# Side-chain replacements in a minibinder against ApaG

The binder covers a stretch of β-strands and adjoining loops on the Bacteroidota protein ApaG, a surface where tryptophans and aliphatic side chains lie among arginines and glutamines.

Target sequence: MNTLITHDIRVSVTPTYRPDHSNPEQGRYVFSYEIIIENLGAEEVRLMRRHWLIQDATGFVREVEGEGVIGQQPVLLPGEKHQYASWCPLDTEIGRMNGTYLMRRETDLSEFKVGIPEFYLIAPYLLN

The starting design is a helical minibinder of 88 residues: QSLRERLEHMVRLLEEIIEEDAKDDPELRKFLEGWIEKYRALIENLPKVSEKKIAKAFEEVAEEFFPKALEEYGKRGLSTRMLEKMFV

In silico complex, binder last:
Amino acid sequence: MNTLITHDIRVSVTPTYRPDHSNPEQGRYVFSYEIIIENLGAEEVRLMRRHWLIQDATGFVREVEGEGVIGQQPVLLPGEKHQYASWCPLDTEIGRMNGTYLMRRETDLSEFKVGIPEFYLIAPYLLN
Amino acid sequence: QSLRERLEHMVRLLEEIIEEDAKDDPELRKFLEGWIEKYRALIENLPKVSEKKIAKAFEEVAEEFFPKALEEYGKRGLSTRMLEKMFV
Repeated sequence: MNTLITHDIRVSVTPTYRPDHSNPEQGRYVFSYEIIIENLGAEEVRLMRRHWLIQDATGFVREVEGEGVIGQQPVLLPGEKHQYASWCPLDTEIGRMNGTYLMRRETDLSEFKVGIPEFYLIAPYLLN
Repeated sequence: QSLRERLEHMVRLLEEIIEEDAKDDPELRKFLEGWIEKYRALIENLPKVSEKKIAKAFEEVAEEFFPKALEEYGKRGLSTRMLEKMFV
């Protein structure tokens, strides 16, 4: 589990290889990742958008950017957590992800970016 | 954010995916519309079935849809960029 704190928002990420959704014979390697977002600050915040950078073993980088996470724009009161899981397909057995959330303080509607810690996506049969 | 809003968001994303990726592919459109109908059925059942059961069904639909969508896209050589808006 990798963790990063930005502007009093803690983001923790745990990736898992999904053999049930993968097809190595077709070059498809699917990972899930569980994210925990905790508001350590004093103000109510809302997750507005996510922005991922995804790099495969060839070095190719792609982006995923959009509103919310899994159809949600969660609101976090001080001390609250939001947990979700999602998927990332790769064309290679190894890759990495990093990114940001765009957050909004609900008290004054100011926006700020929160870092998502970098993590590696590695098919476990490669880790002898 | 309510479970209804989450399900409606998934339907809207699938509609965008159809417009972008299935404009000239009636078989892919039909495949994706089948999954829209599954999400819409869950929306229709929200007042009739416990929210916990609908939430579980939502997860099960997503778990089934994602790998089947990847297979269909793989067969067609299509970019998964639009699908990734739903799942990444």

None of these binders was made or assayed, so every structure and outcome is a prediction. Each design is built from the best one so far, the incumbent, and compared with it.

## Val88Ser

What happens when serine replaces the binder's terminal Val88, which rests against target Trp52 and Val64?

The replacement is predicted to be very harmful. The backbone hydrogen bond to target Arg50 survives, but both nonpolar contacts disappear, probably because a small polar side chain covers this hydrophobic patch poorly.

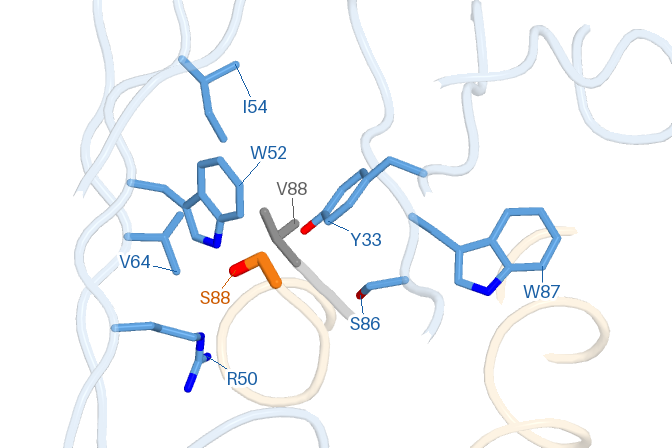
Val88Ser near target Arg50, Trp52 and Val64, with the old side chain gray, the new one orange and target residues blue. In every panel, a dashed line is a polar contact in that particular model; the text counts only contacts that most of the models share.

## Arg6Gln

How does glutamine fare in place of Arg6, which lies in the binder's first helix against target Gly71 and Gln72?

It outperforms arginine in silico and is carried forward. Gln6 meets target Gln72 and Gln73 and hydrogen-bonds to the latter's backbone, while binder Gln1, Met10 and Phe58 gain contacts with the same loop. The shorter, neutral amide may let the helix settle closer.

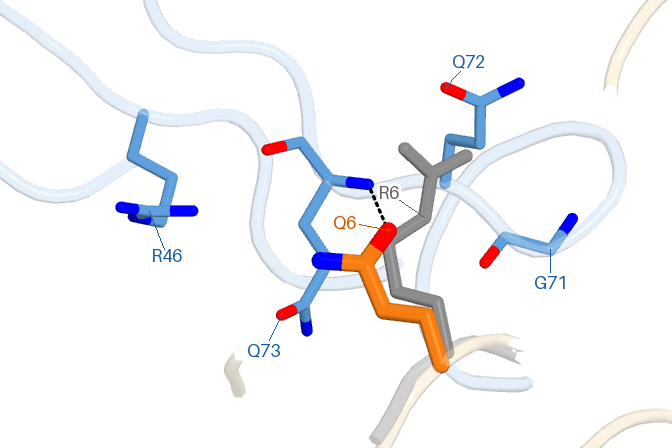
Arg6Gln beside target Gly71, Gln72 and Gln73, with the old binder superimposed on the new pose.

## Leu70Val

Binder Leu70, in the third helix, touches target Val30 and hydrogen-bonds through its backbone to target Arg28. What does valine do here?

The change is predicted to be neutral, and the incumbent stays. Valine only grazes target His21, so leucine's contacts seem to contribute little in this setting.

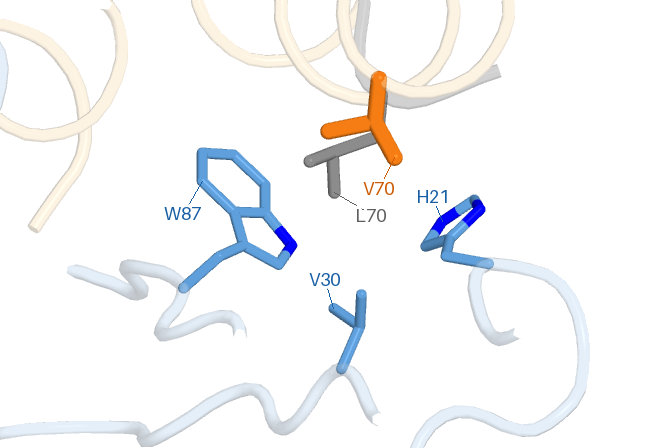
Leu70Val with target His21, Val30 and Trp87.

## Gln1Met + Pro67Tyr

The binder's N-terminal Gln1 hydrogen-bonds to target Glu67 and Gln73, and its third-helix Pro67 leans on target His21. What follows when they become methionine and tyrosine?

The pair is computed to be favorable and gives the new incumbent. Met1 lies along target Glu67 and Gln73, its backbone bonding to Arg46 and Gln73. Tyr67 contacts target His21 and Trp87 and hydrogen-bonds to Arg18 and Trp87. Either set of contacts could account for the gain.

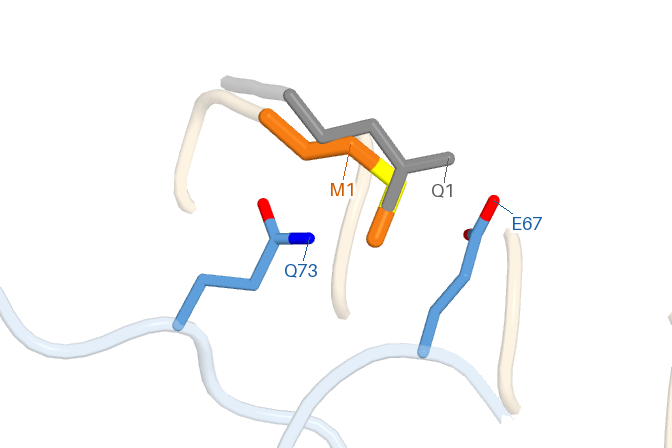
Gln1Met beside target Glu67 and Gln73.

## Glu59Gln

Does it matter if third-helix Glu59, which just brushes target Gln72, becomes glutamine?

The replacement is predicted to be harmless, but brings no gain and is not kept. Gln59 only skims target Ile70, Gln72 and Tyr84, perhaps too loosely for the loss of charge to matter.

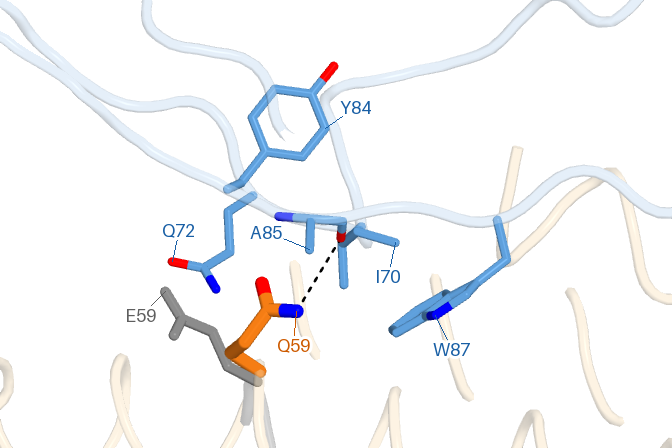
Glu59Gln near target Ile70, Gln72 and Tyr84.

## Met10Leu

What if leucine takes over from first-helix Met10, which sits against target Gly71?

This design underperforms the incumbent in silico. Leucine still reaches Gly71, and new contacts appear elsewhere, but binder Met1 loosens from target Gln73 and binder Ala55 loses its bond to target Gln72. A branched side chain may shift how the binder sits on this loop.

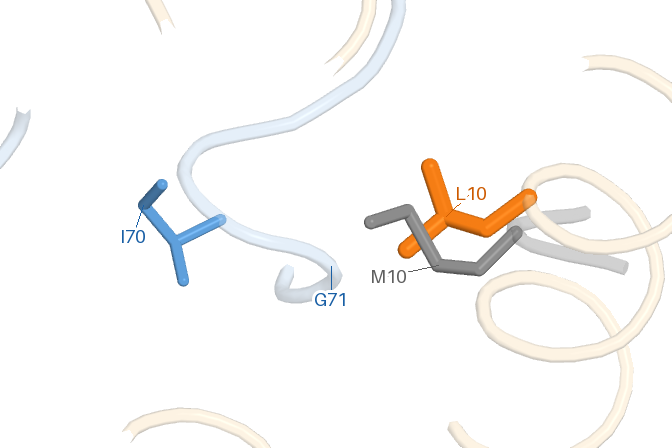
Met10Leu beside target Ile70 and Gly71.

## Phe58Gln + Val88Ala

Third-helix Phe58 covers target Gly71 and Gln72, while binder Val88 meets target Trp52 and Val64. How do glutamine and alanine compare?

Together they are predicted to be deleterious. Gln58 hydrogen-bonds to target Gln72 and the Ile70 backbone. Ala88 keeps target Val64 but trades packing against Trp52 for a backbone hydrogen bond. The new bonds apparently do not repay the lost nonpolar contact, though the blame cannot be apportioned.

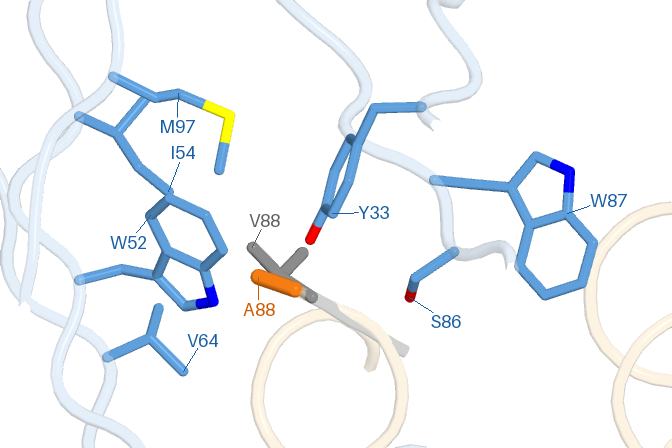
Val88Ala among target Trp52, Ile54 and Val64.

## Glu59Gln + Glu71Asp

In the third helix, Glu59 skims target Gln72 and Glu71 has no lasting target contact. What comes of making them glutamine and aspartate?

The result is computed to be neutral, leaving the incumbent in place. Gln59 now meets target Ile70 and hydrogen-bonds to Gln72, and Asp71 just reaches target Arg28. Extra contacts in a model need not mean a better design.

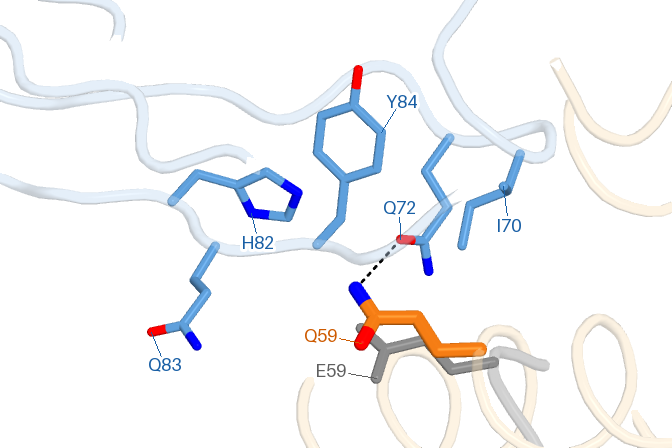
Glu59Gln with target Ile70, Gln72 and Tyr84.

## Arg81Glu + Val88Ser

Binder Arg81, in a loop, lies against the like-charged target Arg62 and forms a salt bridge with target Asp91. What if it becomes glutamate while Val88, on target Trp52 and Val64, becomes serine?

The combination is computed to be strongly unfavorable. The binder cannot be placed reliably, so there are no contacts to interpret. Val88Ser was very costly alone, which leaves the effect of the charge reversal unknown.

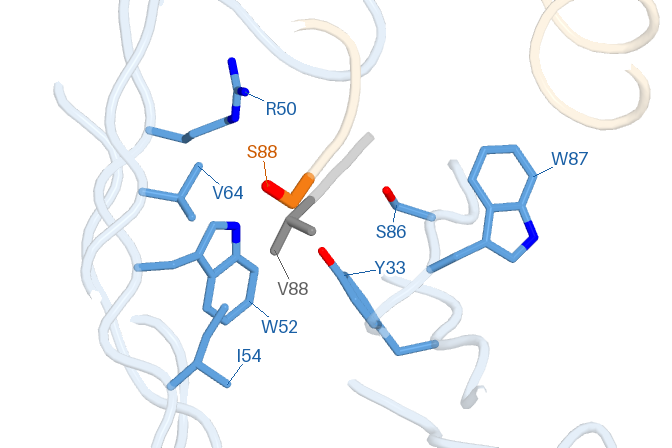
Val88Ser near target Arg50, Trp52 and Val64.

## Gln6Glu + Val11Ile

First-helix Gln6 engages target Gln72 and Gln73, whereas binder Val11 has no steady partner on the target. How does the design do with glutamate and isoleucine there?

It underperforms by a wide margin in silico. Glu6 moves to target Gly71 and Gln72 without the bond to Gln73, binder Met1 loses several contacts, and Ile11 stays off the interface. A charge may suit this loop poorly, although isoleucine could also disturb the binder's own packing.

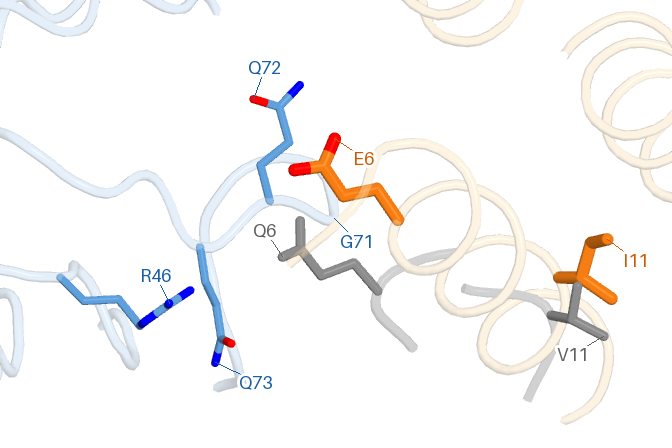
Gln6Glu + Val11Ile with target Gly71, Gln72 and Gln73.

## Glu71Asp

What does aspartate alone do in place of binder Glu71, which makes no persistent contact with the target?

It is predicted to be neutral and is not adopted. Asp71 finds no steady partner either, and binder Phe66 leaves target Val30 at no apparent cost.

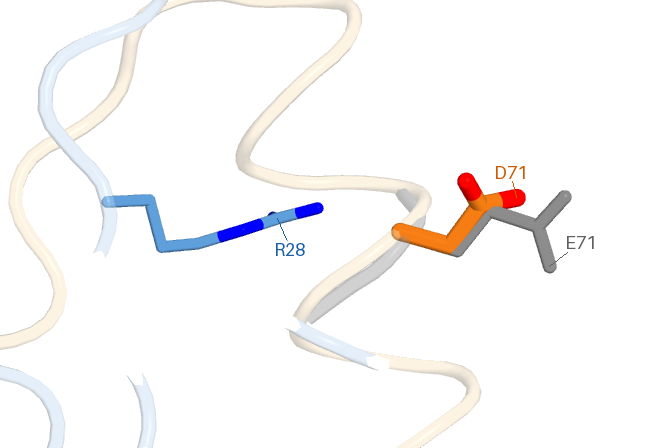
Glu71Asp with target Arg28.

## Ala55Val

The backbone of third-helix Ala55 hydrogen-bonds to target Gln72. What happens when its side chain grows to valine?

The replacement is predicted to be highly deleterious. The bond is lost, Val55 hardly meets Gln72, and binder Gln6 shifts its packing from target Gln73 to Gly71. The added bulk probably prevents a close approach to the loop.

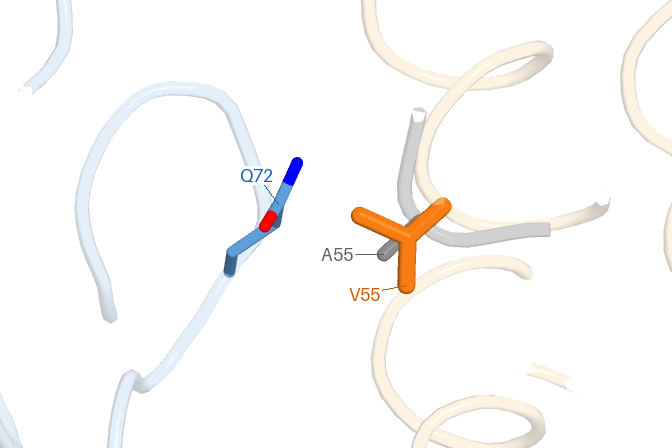
Ala55Val beside target Gln72.

## Gln6Ser

How does serine compare with binder Gln6, which lies against target Gln72 and Gln73 and bonds to the Gln73 backbone?

Serine is computed to be unfavorable. It bonds to the backbone of target Gly71 instead, and binder Met1, Met10 and Ala55 all lose contacts. It seems too short to reproduce glutamine's combination of packing and hydrogen bonding.

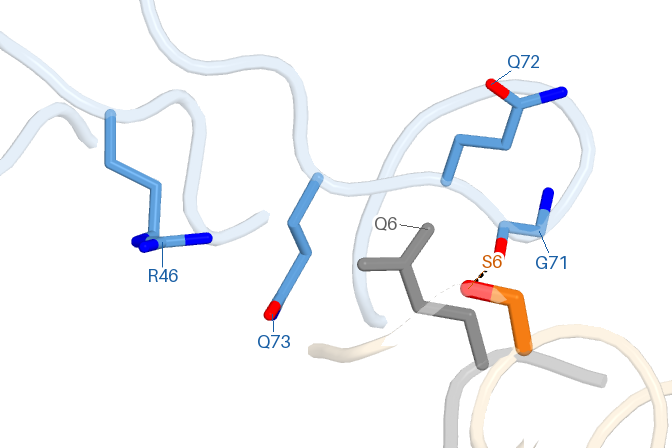
Gln6Ser near target Gly71, Gln72 and Gln73.

## Phe66Leu + Phe87Tyr

Third-helix Phe66 touches target Val30 and Trp87, and fourth-helix Phe87 rests on that tryptophan while its backbone bonds to target Ser86 and Trp87. What do leucine and tyrosine do in their places?

This pair is predicted to be very harmful. Leu66 retains only target Trp87, Tyr87 only the bond to target Ser86, and binder Tyr67 loses its bond to the tryptophan. Poorer enclosure of Trp87 is a plausible cause, with neither replacement tested alone.

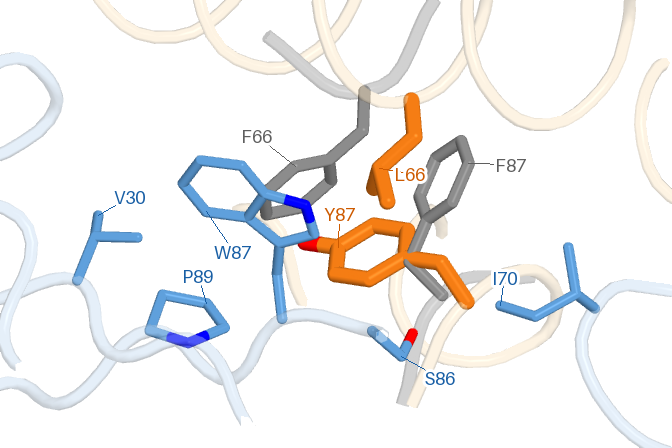
Phe66Leu + Phe87Tyr around target Val30, Ser86 and Trp87.

## Gln6Glu + Tyr67Pro

Binder Gln6 meets target Gln72 and Gln73, and binder Tyr67 meets target Arg18, His21 and Trp87. What if they become glutamate and proline?

The design greatly underperforms the incumbent in silico. Pro67 touches only target His21, and Glu6 shifts toward target Gly71, though here it keeps the bond to Gln73. Both designs containing Glu6 fare badly, which casts suspicion on the charge without isolating it.

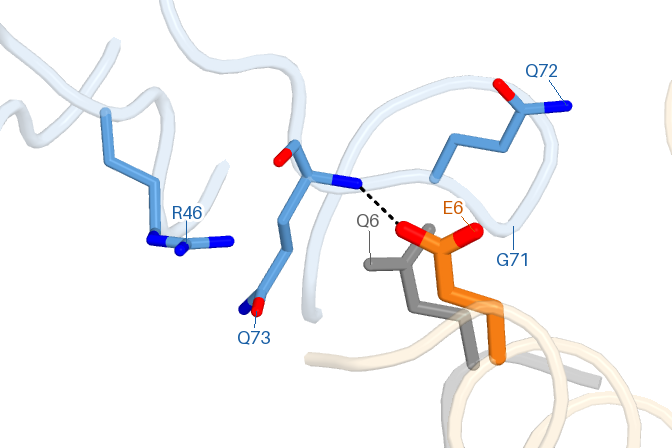
Gln6Glu beside target Gly71, Gln72 and Gln73.

## Tyr67Met + Glu84Asp

Binder Tyr67 hydrogen-bonds to target Arg18 and Trp87, while fourth-helix Glu84 forms a salt bridge with target Arg62 and touches Pro89. How do methionine and aspartate fare?

They are computed to be unfavorable together. Met67 contacts only target His21. Asp84 keeps the salt bridge but moves from target Pro89 to Val64, and binder Val88 slips off target Trp52. The shorter acid may tug the binder's tail out of position, but either replacement could be responsible.

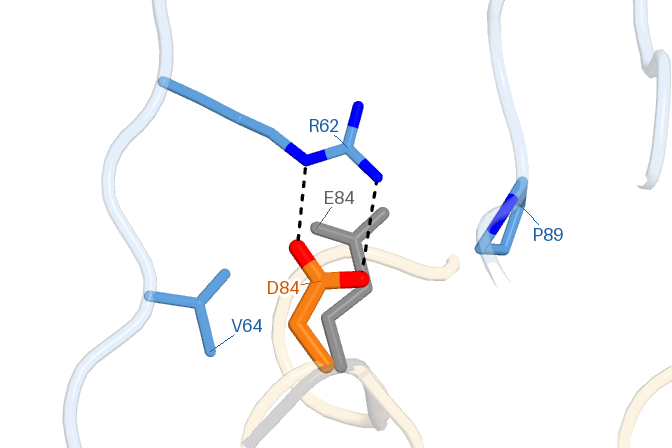
Glu84Asp with target Arg62, Val64 and Pro89.

## Gln6Asn + Glu63Phe

What results from asparagine at binder Gln6, the partner of target Gln72 and Gln73, plus phenylalanine at third-helix Glu63, which lies on target Trp87?

The pair is predicted to be strongly deleterious. Asn6 bonds to the backbone of target Gly71, as serine did. Phe63 stays on Trp87, but binder Tyr67 loses its bond to that ring. Insufficient reach at position 6, crowding at the tryptophan, or both may be at work.

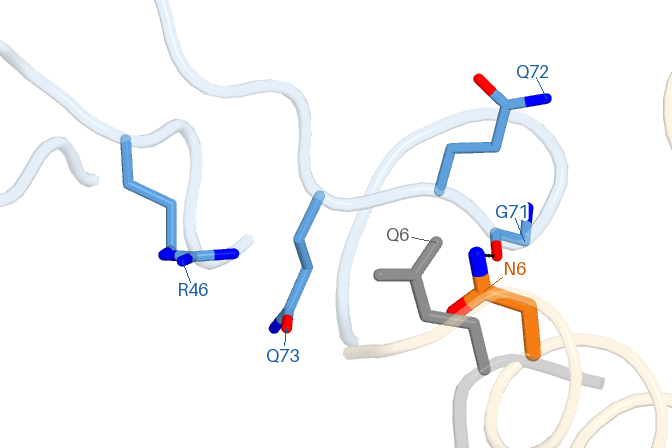
Gln6Asn near target Gly71, Gln72 and Gln73.

## Phe58Tyr + Phe66Leu

Binder Phe58 covers target Gly71 and Gln72, and binder Phe66 spans target Val30 and Trp87. What happens with tyrosine and leucine instead?

In silico, the design underperforms severely. Tyr58 merely grazes target Ile70 and Gly71, Leu66 keeps only Trp87, and binder Gln6 lets go of target Gln73. The added hydroxyl may not fit against the loop, although Phe66Leu also appeared in another very poor design.

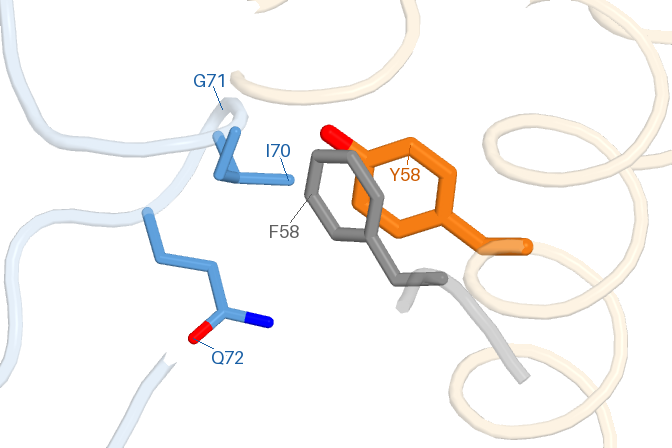
Phe58Tyr beside target Ile70, Gly71 and Gln72.

## Tyr67Pro + Glu71Asp

Binder Tyr67 engages target Arg18, His21 and Trp87, while Glu71, a helical turn away, has no steady target contact. What comes of proline and aspartate together?

The combination is predicted to be beneficial and becomes the incumbent. Pro67 rests against target His21 and Trp87, and Asp71 hydrogen-bonds to His21 and forms a salt bridge with target Arg28. Binder Leu70 gains target Trp87 and Pro89, and binder Phe66 gains target Ile70. Since Glu71Asp was neutral beside tyrosine, the compact proline probably lets the aspartate reach its partners.

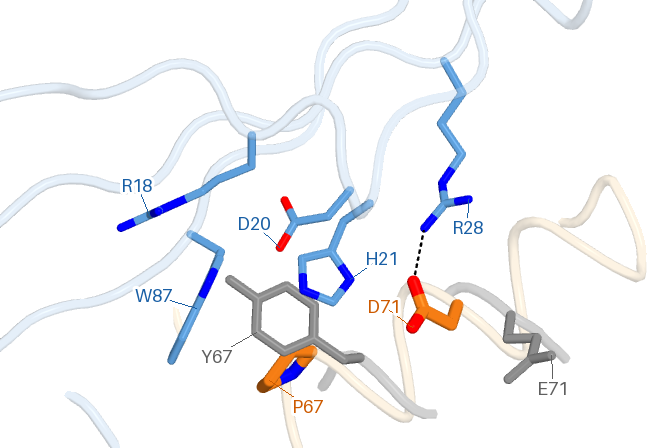
Tyr67Pro + Glu71Asp with target Arg18, His21, Arg28 and Trp87.

## Gln1Met + Arg6Gln + Glu71Asp

The best design overall carries these three replacements, with position 67 back at its original proline, and it far outperforms the start in silico.

Final sequence: MSLREQLEHMVRLLEEIIEEDAKDDPELRKFLEGWIEKYRALIENLPKVSEKKIAKAFEEVAEEFFPKALDEYGKRGLSTRMLEKMFV

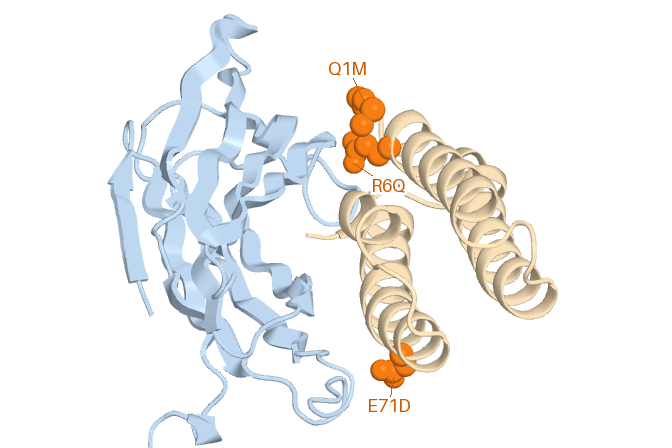
The final complex, with the target pale blue, the binder pale orange and side chains that differ from the start as orange spheres.

## What does ApaG want from a binder?

Along the target loop from Ile70 to Gln73, the predictions favor a close fit. That means glutamine at binder position 6 to reach the Gln73 backbone, flexible methionine at 10 and small alanine at 55. Binder Met1 and Phe58 also cover this loop, though they were varied only in pairs.

Around target Trp87, the favored design places Phe66, Pro67, Leu70 and Phe87, with Asp71 reaching target His21 and Arg28 when proline is nearby. At the binder's tail, Glu84 pairs with target Arg62, and position 88 does best with nonpolar valine against target Trp52 and Val64.

The predictions argue against serine at binder position 88, extra bulk at 55, leucine at 10 and arginine or serine at 6. Less directly, they discourage glutamate or asparagine at 6 and replacing the interface phenylalanines. Binder positions 59 and 70 tolerate the conservative changes tried, while 67 and 71 are best chosen together.